# Exploring a nanobody interface with Cox17

Cox17 is a small copper chaperone that helps supply cytochrome c oxidase, and the version here comes from Schizosaccharomyces. The binding site spans its helices and neighboring loops, mixing charged side chains with hydrophobic patches. The binder is a 118-residue nanobody. All structures and binding effects described here come from computer prediction, not from experiments at the bench.

The target sequence: MSEKMPASDASAVQQPEQEEKPKPCCACPETRKARDACLLESKNGPIECAKLIEAHRKCMAQYGYEV

The starting nanobody: QVQLQESGGGLVQPGGSLRLSCAASGSTSSIYAMGWYRQVPGKERELVATIFPDDWTLFADSARGRFTISRGNAKNTVYLQMNNLKPEDTAVYYCWSLSVGTRPIETWGQGTQVTVSS

The predicted pose of the binder on its target:
Amino acid sequence: MSEKMPASDASAVQQPEQEEKPKPCCACPETRKARDACLLESKNGPIECAKLIEAHRKCMAQYGYEV
Amino acid sequence: QVQLQESGGGLVQPGGSLRLSCAASGSTSSIYAMGWYRQVPGKERELVATIFPDDWTLFADSARGRFTISRGNAKNTVYLQMNNLKPEDTAVYYCWSLSVGTRPIETWGQGTQVTVSS
């Protein structure tokens, strides 16, 4: 409900503060390459690549990136 | 449901430039990616460019270096800037979007003709 928030934002916790996760441009290179190759080769539309897109989104979500 | 409206096509001489626009409306919050395909009559469609939610861009080799893809301020409009146009760029250009969610849904514009001819 309205509890969504951000209450956690400020303080909660920044553990760990020194995360060494890759930057978005560099995270999940294998799933990114697969998604991109599918889109470049597809002749029937981007929907053919939906499973590879989901795989990349899932990988990025492991690092907290919403793509 | 997403609706796409394309604009910006036309006739241009080799070496010229055109900017295509694609405005999305409707359920735009579910859109994952937008981009452009093109089709020469009698041939298969081919990808031209894609832009993703993280602003990563993807281009076919034929477009790399000459075309750019960008979003407008509201993020629901995508632009394809085409520079140094060549006769082989002549085609119908289709804007597309791909939404994600329970089931992925692709949406296509009606197409805009680009003709590069002397």
């Amino acid at each position: 409900m309205s509890e969504k928030m951000p209450a956690s934002d400020a303080s909660a916790v920044q553990q760990p503060e020194q995360e060494e996760k890759p930057k978005p441009c560099c995270a999940c290179p294998e799933t990114r390459k697969a998604r991109d190759a599918c889109l470049l080769e597809s002749k029937n539309g981007p929907i053919e690549c939906a499973k590879l897109i989901e795989a990349h989104r899932k990988c990025m979500a492991q690092y907290g990136y919403e793509v | 449901q997403v609706q796409l409206q394309e604009s910006g096509g036309g006739l241009v001489q080799p070496g010229g430039s055109l900017r295509l626009s694609c405005a999305a409306s409707g359920s735009t919050s579910s859109i994952y990616a937008m981009g452009w395909y093109r089709q020469v009559p009698g041939k298969e469609r081919e990808l031209v460019a894609t832009i993703f939610p993280d602003d990563w861009t993807l281009f076919a080799d034929s477009a790399r270096g000459r075309f750019t893809i960008s979003r407008g301020n509201a993020k629901n409009t995508v632009y394809l800037q085409m520079n140094n146009l060549k006769p082989e760029d002549t085609a119908v250009y289709y804007c597309w979007s791909l939404s994600v969610g329970t089931r992925p849904i692709e949406t296509w514009g009606q197409g805009t003709q680009v003709t590069v001819s002397s």

Residues are numbered sequentially along each chain, without an antibody numbering scheme. At the start, the nanobody's CDR2 lies against the target's R32 to L40 stretch, while CDR3 and nearby framework residues gather around the target's P46 and I47. Every mutation is made in the binder, on the best design up to that point, which we call the baseline.

1. The binder's L58, in CDR2, rests against the target's D36, L39 and L40. How would L58->Y change the interaction? It is predicted to weaken it severely. The mutant cannot be placed on the target with confidence, so there are no new contacts to interpret. A long, rigid ring may simply not fit where leucine does. We keep L58.

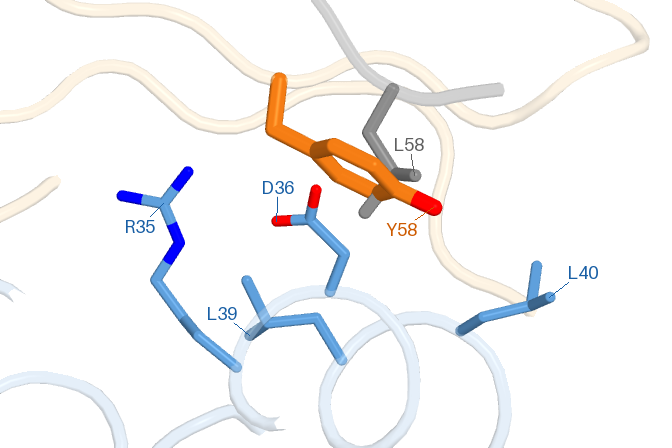
L58->Y near the target's R35, D36, L39 and L40, with the old side chain gray, the new one orange and target residues blue, as in the other close-ups. Only one of the repeated predictions is pictured each time, with dashes for its possible hydrogen bonds; the discussion ignores those that don't recur across predictions.

2. Also in CDR2, W56 touches the target's C25 and R32 and hydrogen bonds to its D36. Does W56->D hurt binding? No, the prediction is that it helps. The aspartate gives up those contacts and forms salt bridges with the target's R32 and R35. A smaller, polar side chain probably suits this charged patch better than a bulky indole. This mutant becomes the baseline.

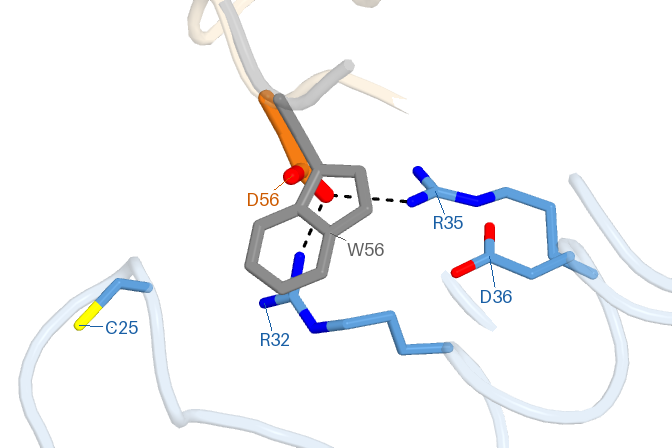
W56->D beside the target's C25, R32, R35 and D36.

3. In CDR3, P104 sits against the target's I47 and A50. Is the P104->M mutant a stronger binder than the baseline? No, it is predicted to be about equivalent. Methionine keeps A50 and reaches the target's I53 and E54, but leaves I47. Nearby, the binder's E106 picks up the target's P46 as L98 loses it. This looks like an even trade, and proline stays.

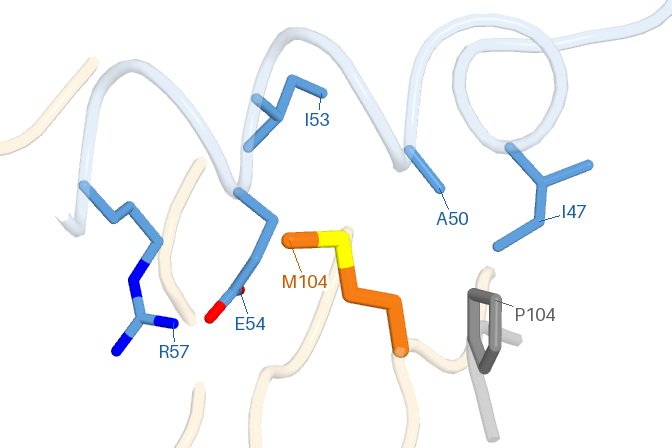
P104->M with the target's I47, A50, I53, E54 and R57.

4. The binder's new D56 pairs with the target's R32 and R35. What consequence does D56->Q have? Essentially none, in the prediction. Neutral glutamine only grazes the target's C25 and R32, yet does about as well without the salt bridges. The earlier gain may therefore owe more to replacing tryptophan with something smaller and polar than to adding a charge. D56 remains.

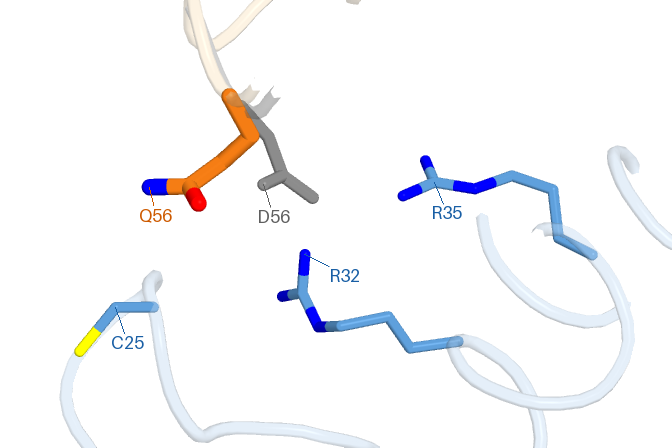
D56->Q next to the target's C25, R32 and R35.

5. At the base of CDR3, W96 leans on the target's P46. Is W96->F bad news for binding? No, it is predicted to be good news. Phenylalanine touches the same proline, so the contacts alone do not explain the gain. Aromatic faces pair well with proline rings, and the smaller one may fit more comfortably. F96 joins D56 in the baseline.

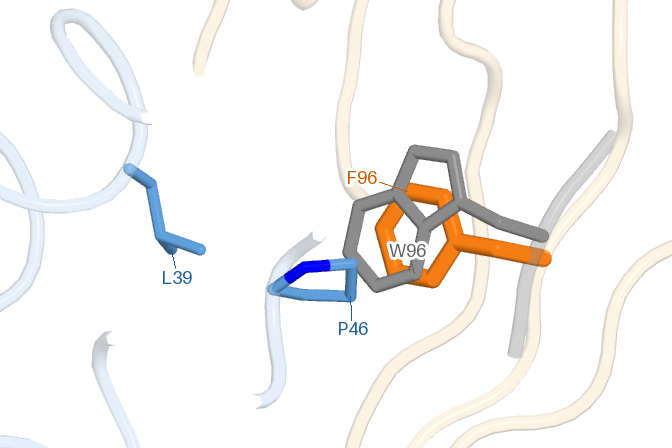
W96->F with the target's L39 and P46.

6. The binder's F96 now meets the target's P46. How would F96->I change the interaction? It would weaken it, according to the prediction. Isoleucine still reaches P46, but the binder's W108 loses that proline, and its Y32 loses a hydrogen bond to the target's R35. A branched side chain may support this arrangement less well than a flat ring, so we keep F96.

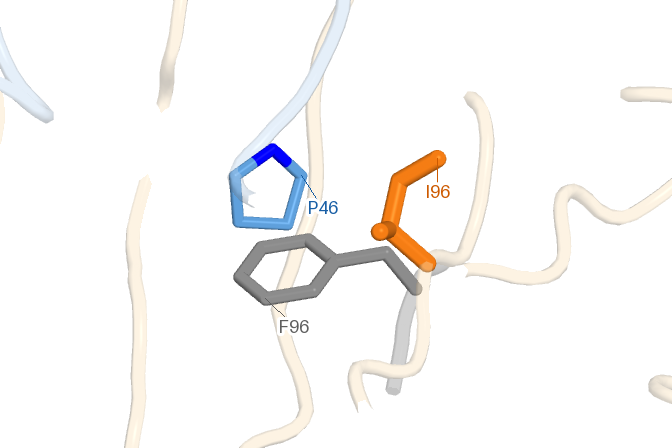
F96->I against the target's P46.

7. The binder's L58 still lies across the target's D36, L39 and L40. Does L58->F hurt binding? Yes, predicted binding drops. The ring keeps D36 and L40 but misses L39, and the binder's Y32 loses its hydrogen bond to the target's R35. Together with the tyrosine result, this suggests that the spot fits leucine's shape better than an aromatic ring. L58 stays.

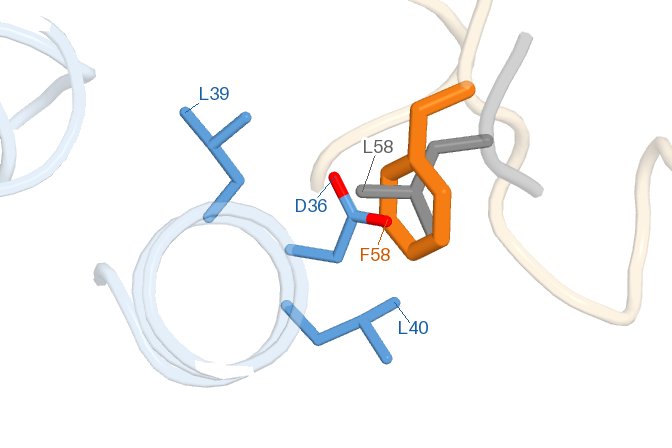
L58->F facing the target's D36, L39 and L40.

8. In CDR2, F52 covers the target's R35 and L39. Is the F52->W mutant a stronger binder than the baseline? No, the two are predicted to be comparable. Tryptophan covers the same residues, which probably explains the tolerance. Elsewhere, the binder's Y32, V100 and P104 lose contacts with the target's R35, I53 and I47, respectively, at no evident net cost. We carry on with F52.

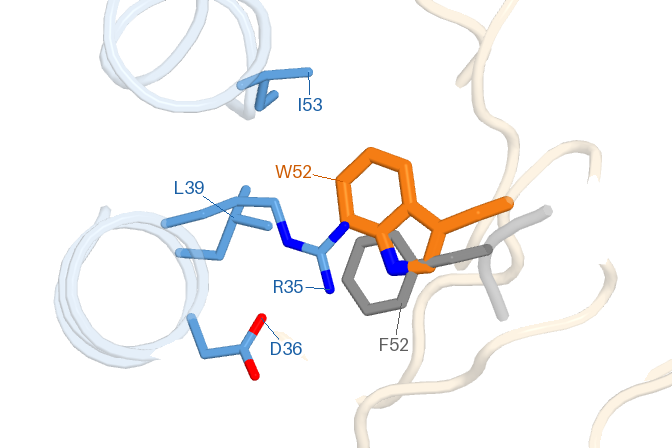
F52->W among the target's R35, D36, L39 and I53.

9. Next along CDR2, P53 touches only V67, the target's last residue. What consequence does P53->F have? Predicted binding becomes stronger. The ring spreads across the target's Y65, E66 and V67, and the binder's D54 gains a contact with the target's P24. Covering more of the tail apparently outweighs what the binder's L98 and V100 give up at the target's I47 and I53. The baseline now carries F53, D56 and F96.

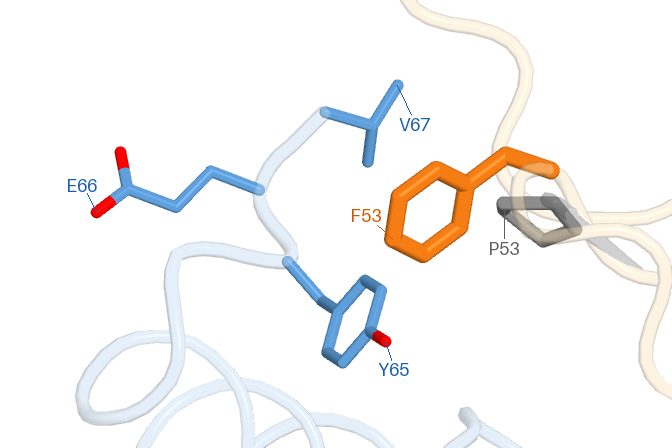
P53->F alongside the target's Y65, E66 and V67.

10. The binder's P104 remains against the target's I47 and A50. Is P104->E bad news? Yes, it is expected to weaken binding. Glutamate keeps A50, loses I47 and brings its negative charge close to the target's E54. Since methionine also left I47 without a penalty, charge repulsion is the likelier cause. P104 is retained.

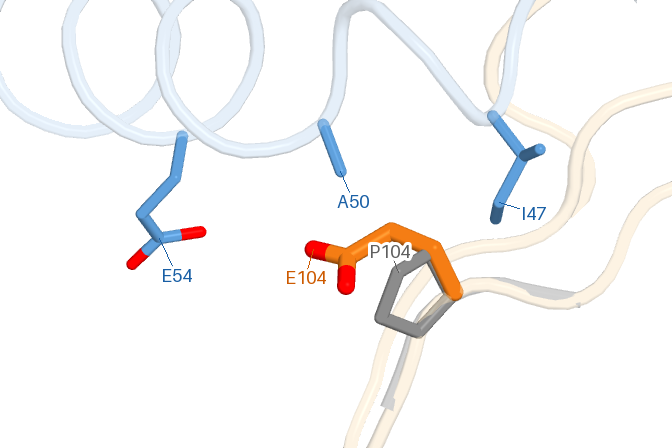
P104->E near the target's I47, A50 and E54.

11. The binder's F52 bridges the target's R35 and L39. How would F52->I change the interaction? It would weaken it greatly, the prediction says. Isoleucine touches R35 but no longer L39, and a regained contact between the binder's L98 and the target's I47 does not compensate. Being hydrophobic seems insufficient here: a broad ring can lie along the arginine and still reach the leucine. F52 stays.

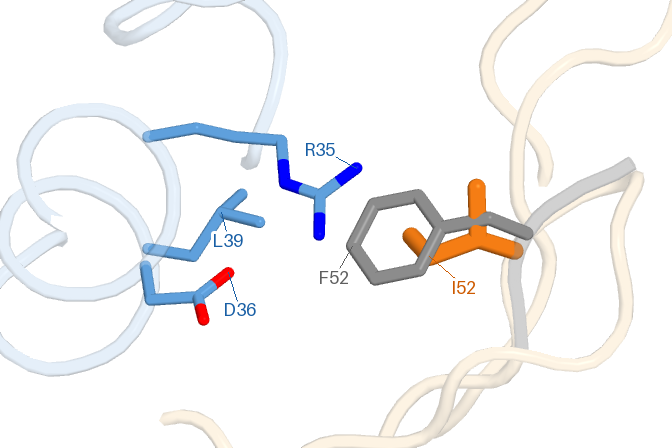
F52->I with the target's R35, D36 and L39.

12. The CDR2 residue D54, salt-bridged to the target's R32 in the starting design, now just rests on the target's P24. Does D54->N hurt binding? Yes, it is predicted to. Asparagine only brushes the target's P24 and M60. It has nearly the same shape as aspartate, so the lost charge may matter near the target's arginines, even without a direct salt bridge. We keep D54.

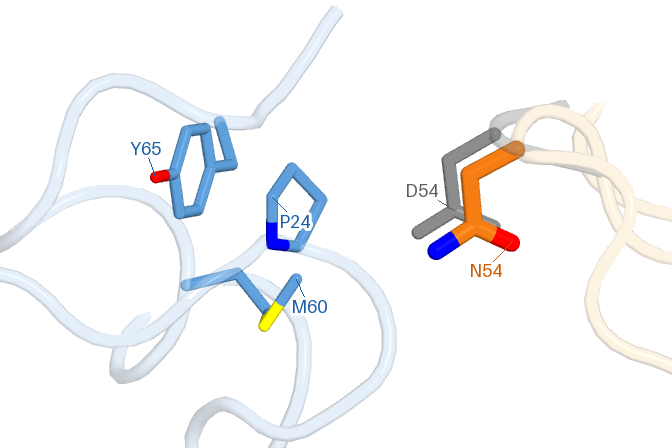
D54->N near the target's P24, M60 and Y65.

13. The baseline again has D54 against the target's P24. Is the D54->I mutant a stronger binder? No, it is predicted to be weaker. Isoleucine preserves the P24 contact, but the binder's D56 loses its salt bridge to the target's R32. That alone is an unconvincing explanation, given how well glutamine did at position 56, so the missing charge at 54 remains a suspect. The baseline is unchanged.

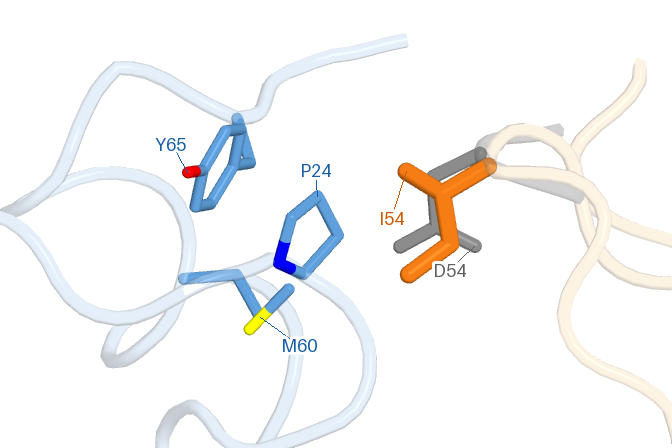
D54->I with the target's P24, M60 and Y65.

14. With the binder's D54 still touching the target's P24, what consequence does D54->Y have? Predicted binding becomes weaker. Tyrosine keeps P24, adds the target's Y65 and V67, and hydrogen bonds to the backbone of its E66. The binder's L98 also regains the target's I47, while F53 loses E66. Extra contacts do not guarantee a better design: like asparagine and isoleucine, tyrosine lacks the charge this position seems to prefer. D54 stays.

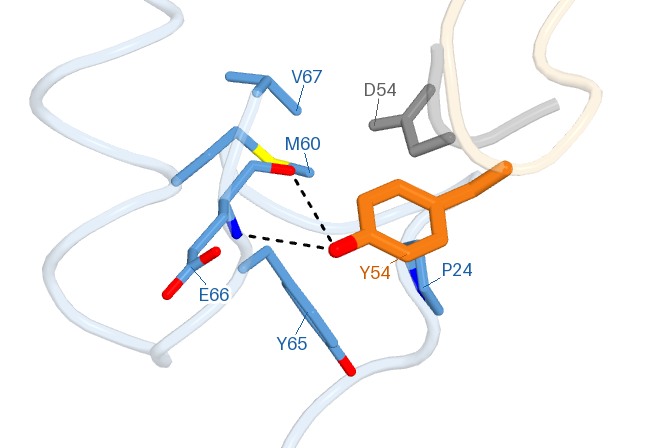
D54->Y amid the target's P24, M60, Y65, E66 and V67.

15. In CDR1, I31 has only a glancing contact with the target's V67. Is I31->L bad news? It is predicted to be neither good nor bad. Leucine is just as peripheral, and the binder's V100 takes over a V67 contact from Y32. A conservative swap at the rim probably has little to act on, and we keep I31.

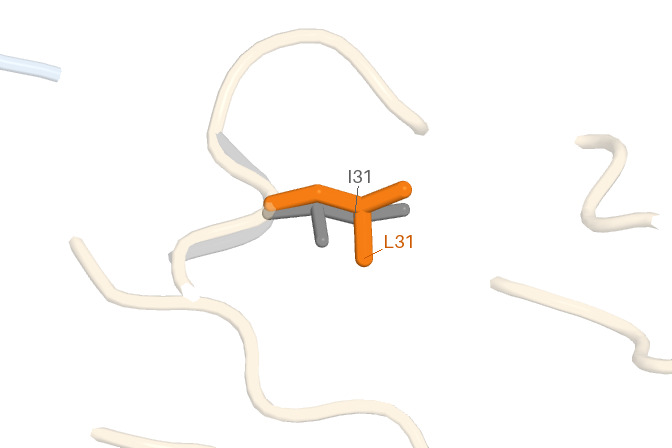
I31->L, with no target residue close enough to be drawn.

16. In CDR3, V100 lies against the target's R57. How would V100->D change the interaction? It is predicted to weaken it sharply. The aspartate forms no salt bridge with R57 and instead ends up near the target's negatively charged E66. Repulsion and the loss of nonpolar packing are plausible causes, and a new contact between the binder's E106 and the target's G45 does not offset them. V100 remains.

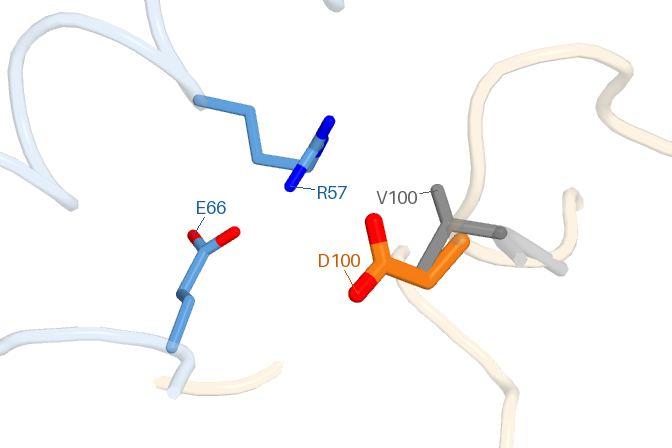
V100->D with the target's R57 and E66, the old binder laid onto the new pose.

17. The binder's F52 spans the target's R35 and L39. Does F52->A hurt binding? Yes, badly, in the prediction. Alanine makes no consistent contact with the target, and the binder's D54 slips off the target's P24. With tryptophan tolerated and both isoleucine and alanine costly, a large aromatic surface appears to be what counts. We keep F52.

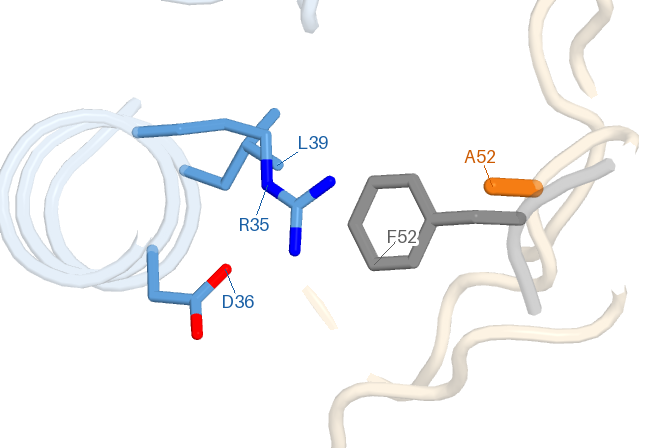
F52->A opposite the target's R35, D36 and L39.

18. In CDR3, L98 nestles against the target's P46. Is the L98->R mutant a stronger binder than the baseline? No, it is predicted to be much weaker. Arginine scarcely reaches P46, and the binder's D54, P104 and W108 lose the target's P24, A50 and P46, respectively. A long, charged side chain in this nonpolar cluster probably unsettles the wider interface. L98 stays.

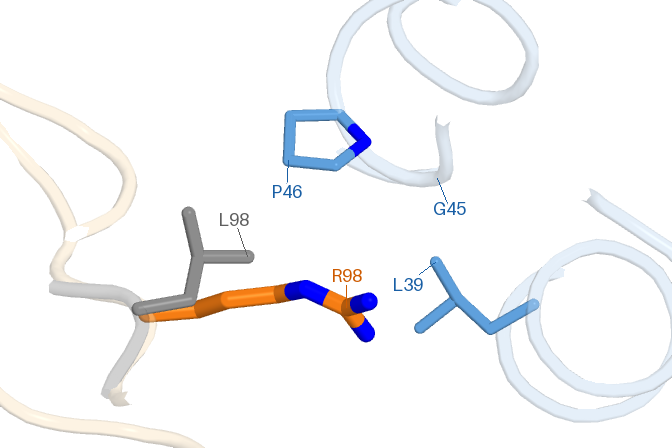
L98->R with the target's L39, G45 and P46, the old binder laid onto the new pose.

The best design overall is mutant 9, which combines W56->D, W96->F and P53->F. It is predicted to bind far better than the starting nanobody, with a confidently modelled interface.

Its sequence: QVQLQESGGGLVQPGGSLRLSCAASGSTSSIYAMGWYRQVPGKERELVATIFFDDDTLFADSARGRFTISRGNAKNTVYLQMNNLKPEDTAVYYCFSLSVGTRPIETWGQGTQVTVSS

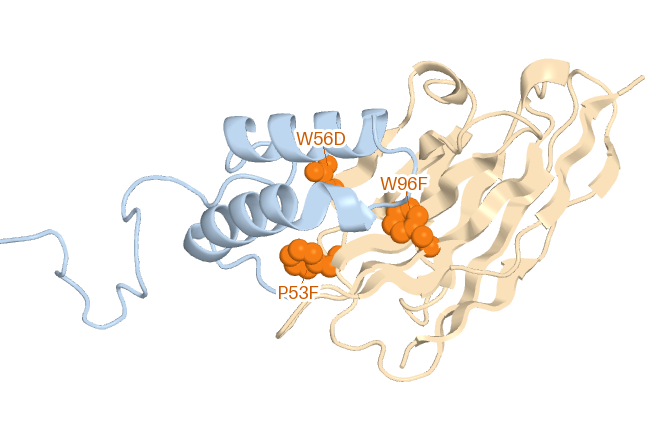
The whole final complex, with the target pale blue, the binder pale orange and the side chains that differ from the start as orange spheres.

So what does Cox17 want from a binder? The predictions favor well-fitted hydrophobic side chains in three places. Along the target's R35 to L40 stretch, they favor an aromatic at binder position 52 and leucine at 58. Around the target's P46, they favor phenylalanine at 96 and leucine at 98, in a cluster that also includes the binder's Y37 and W108. Over the target's tail, they favor phenylalanine at 53.

Near the target's R32 and R35, the predictions favor a polar residue at binder position 56, either aspartate or glutamine, and aspartate at 54. Positions 31 and 104 tolerate the nonpolar swaps tried. The changes they disfavor are a nonaromatic residue at 52, a ring at 58, isoleucine at 96, a neutral residue at 54, arginine at 98, and acidic side chains at 100 or 104, where the target's own glutamates lie close by.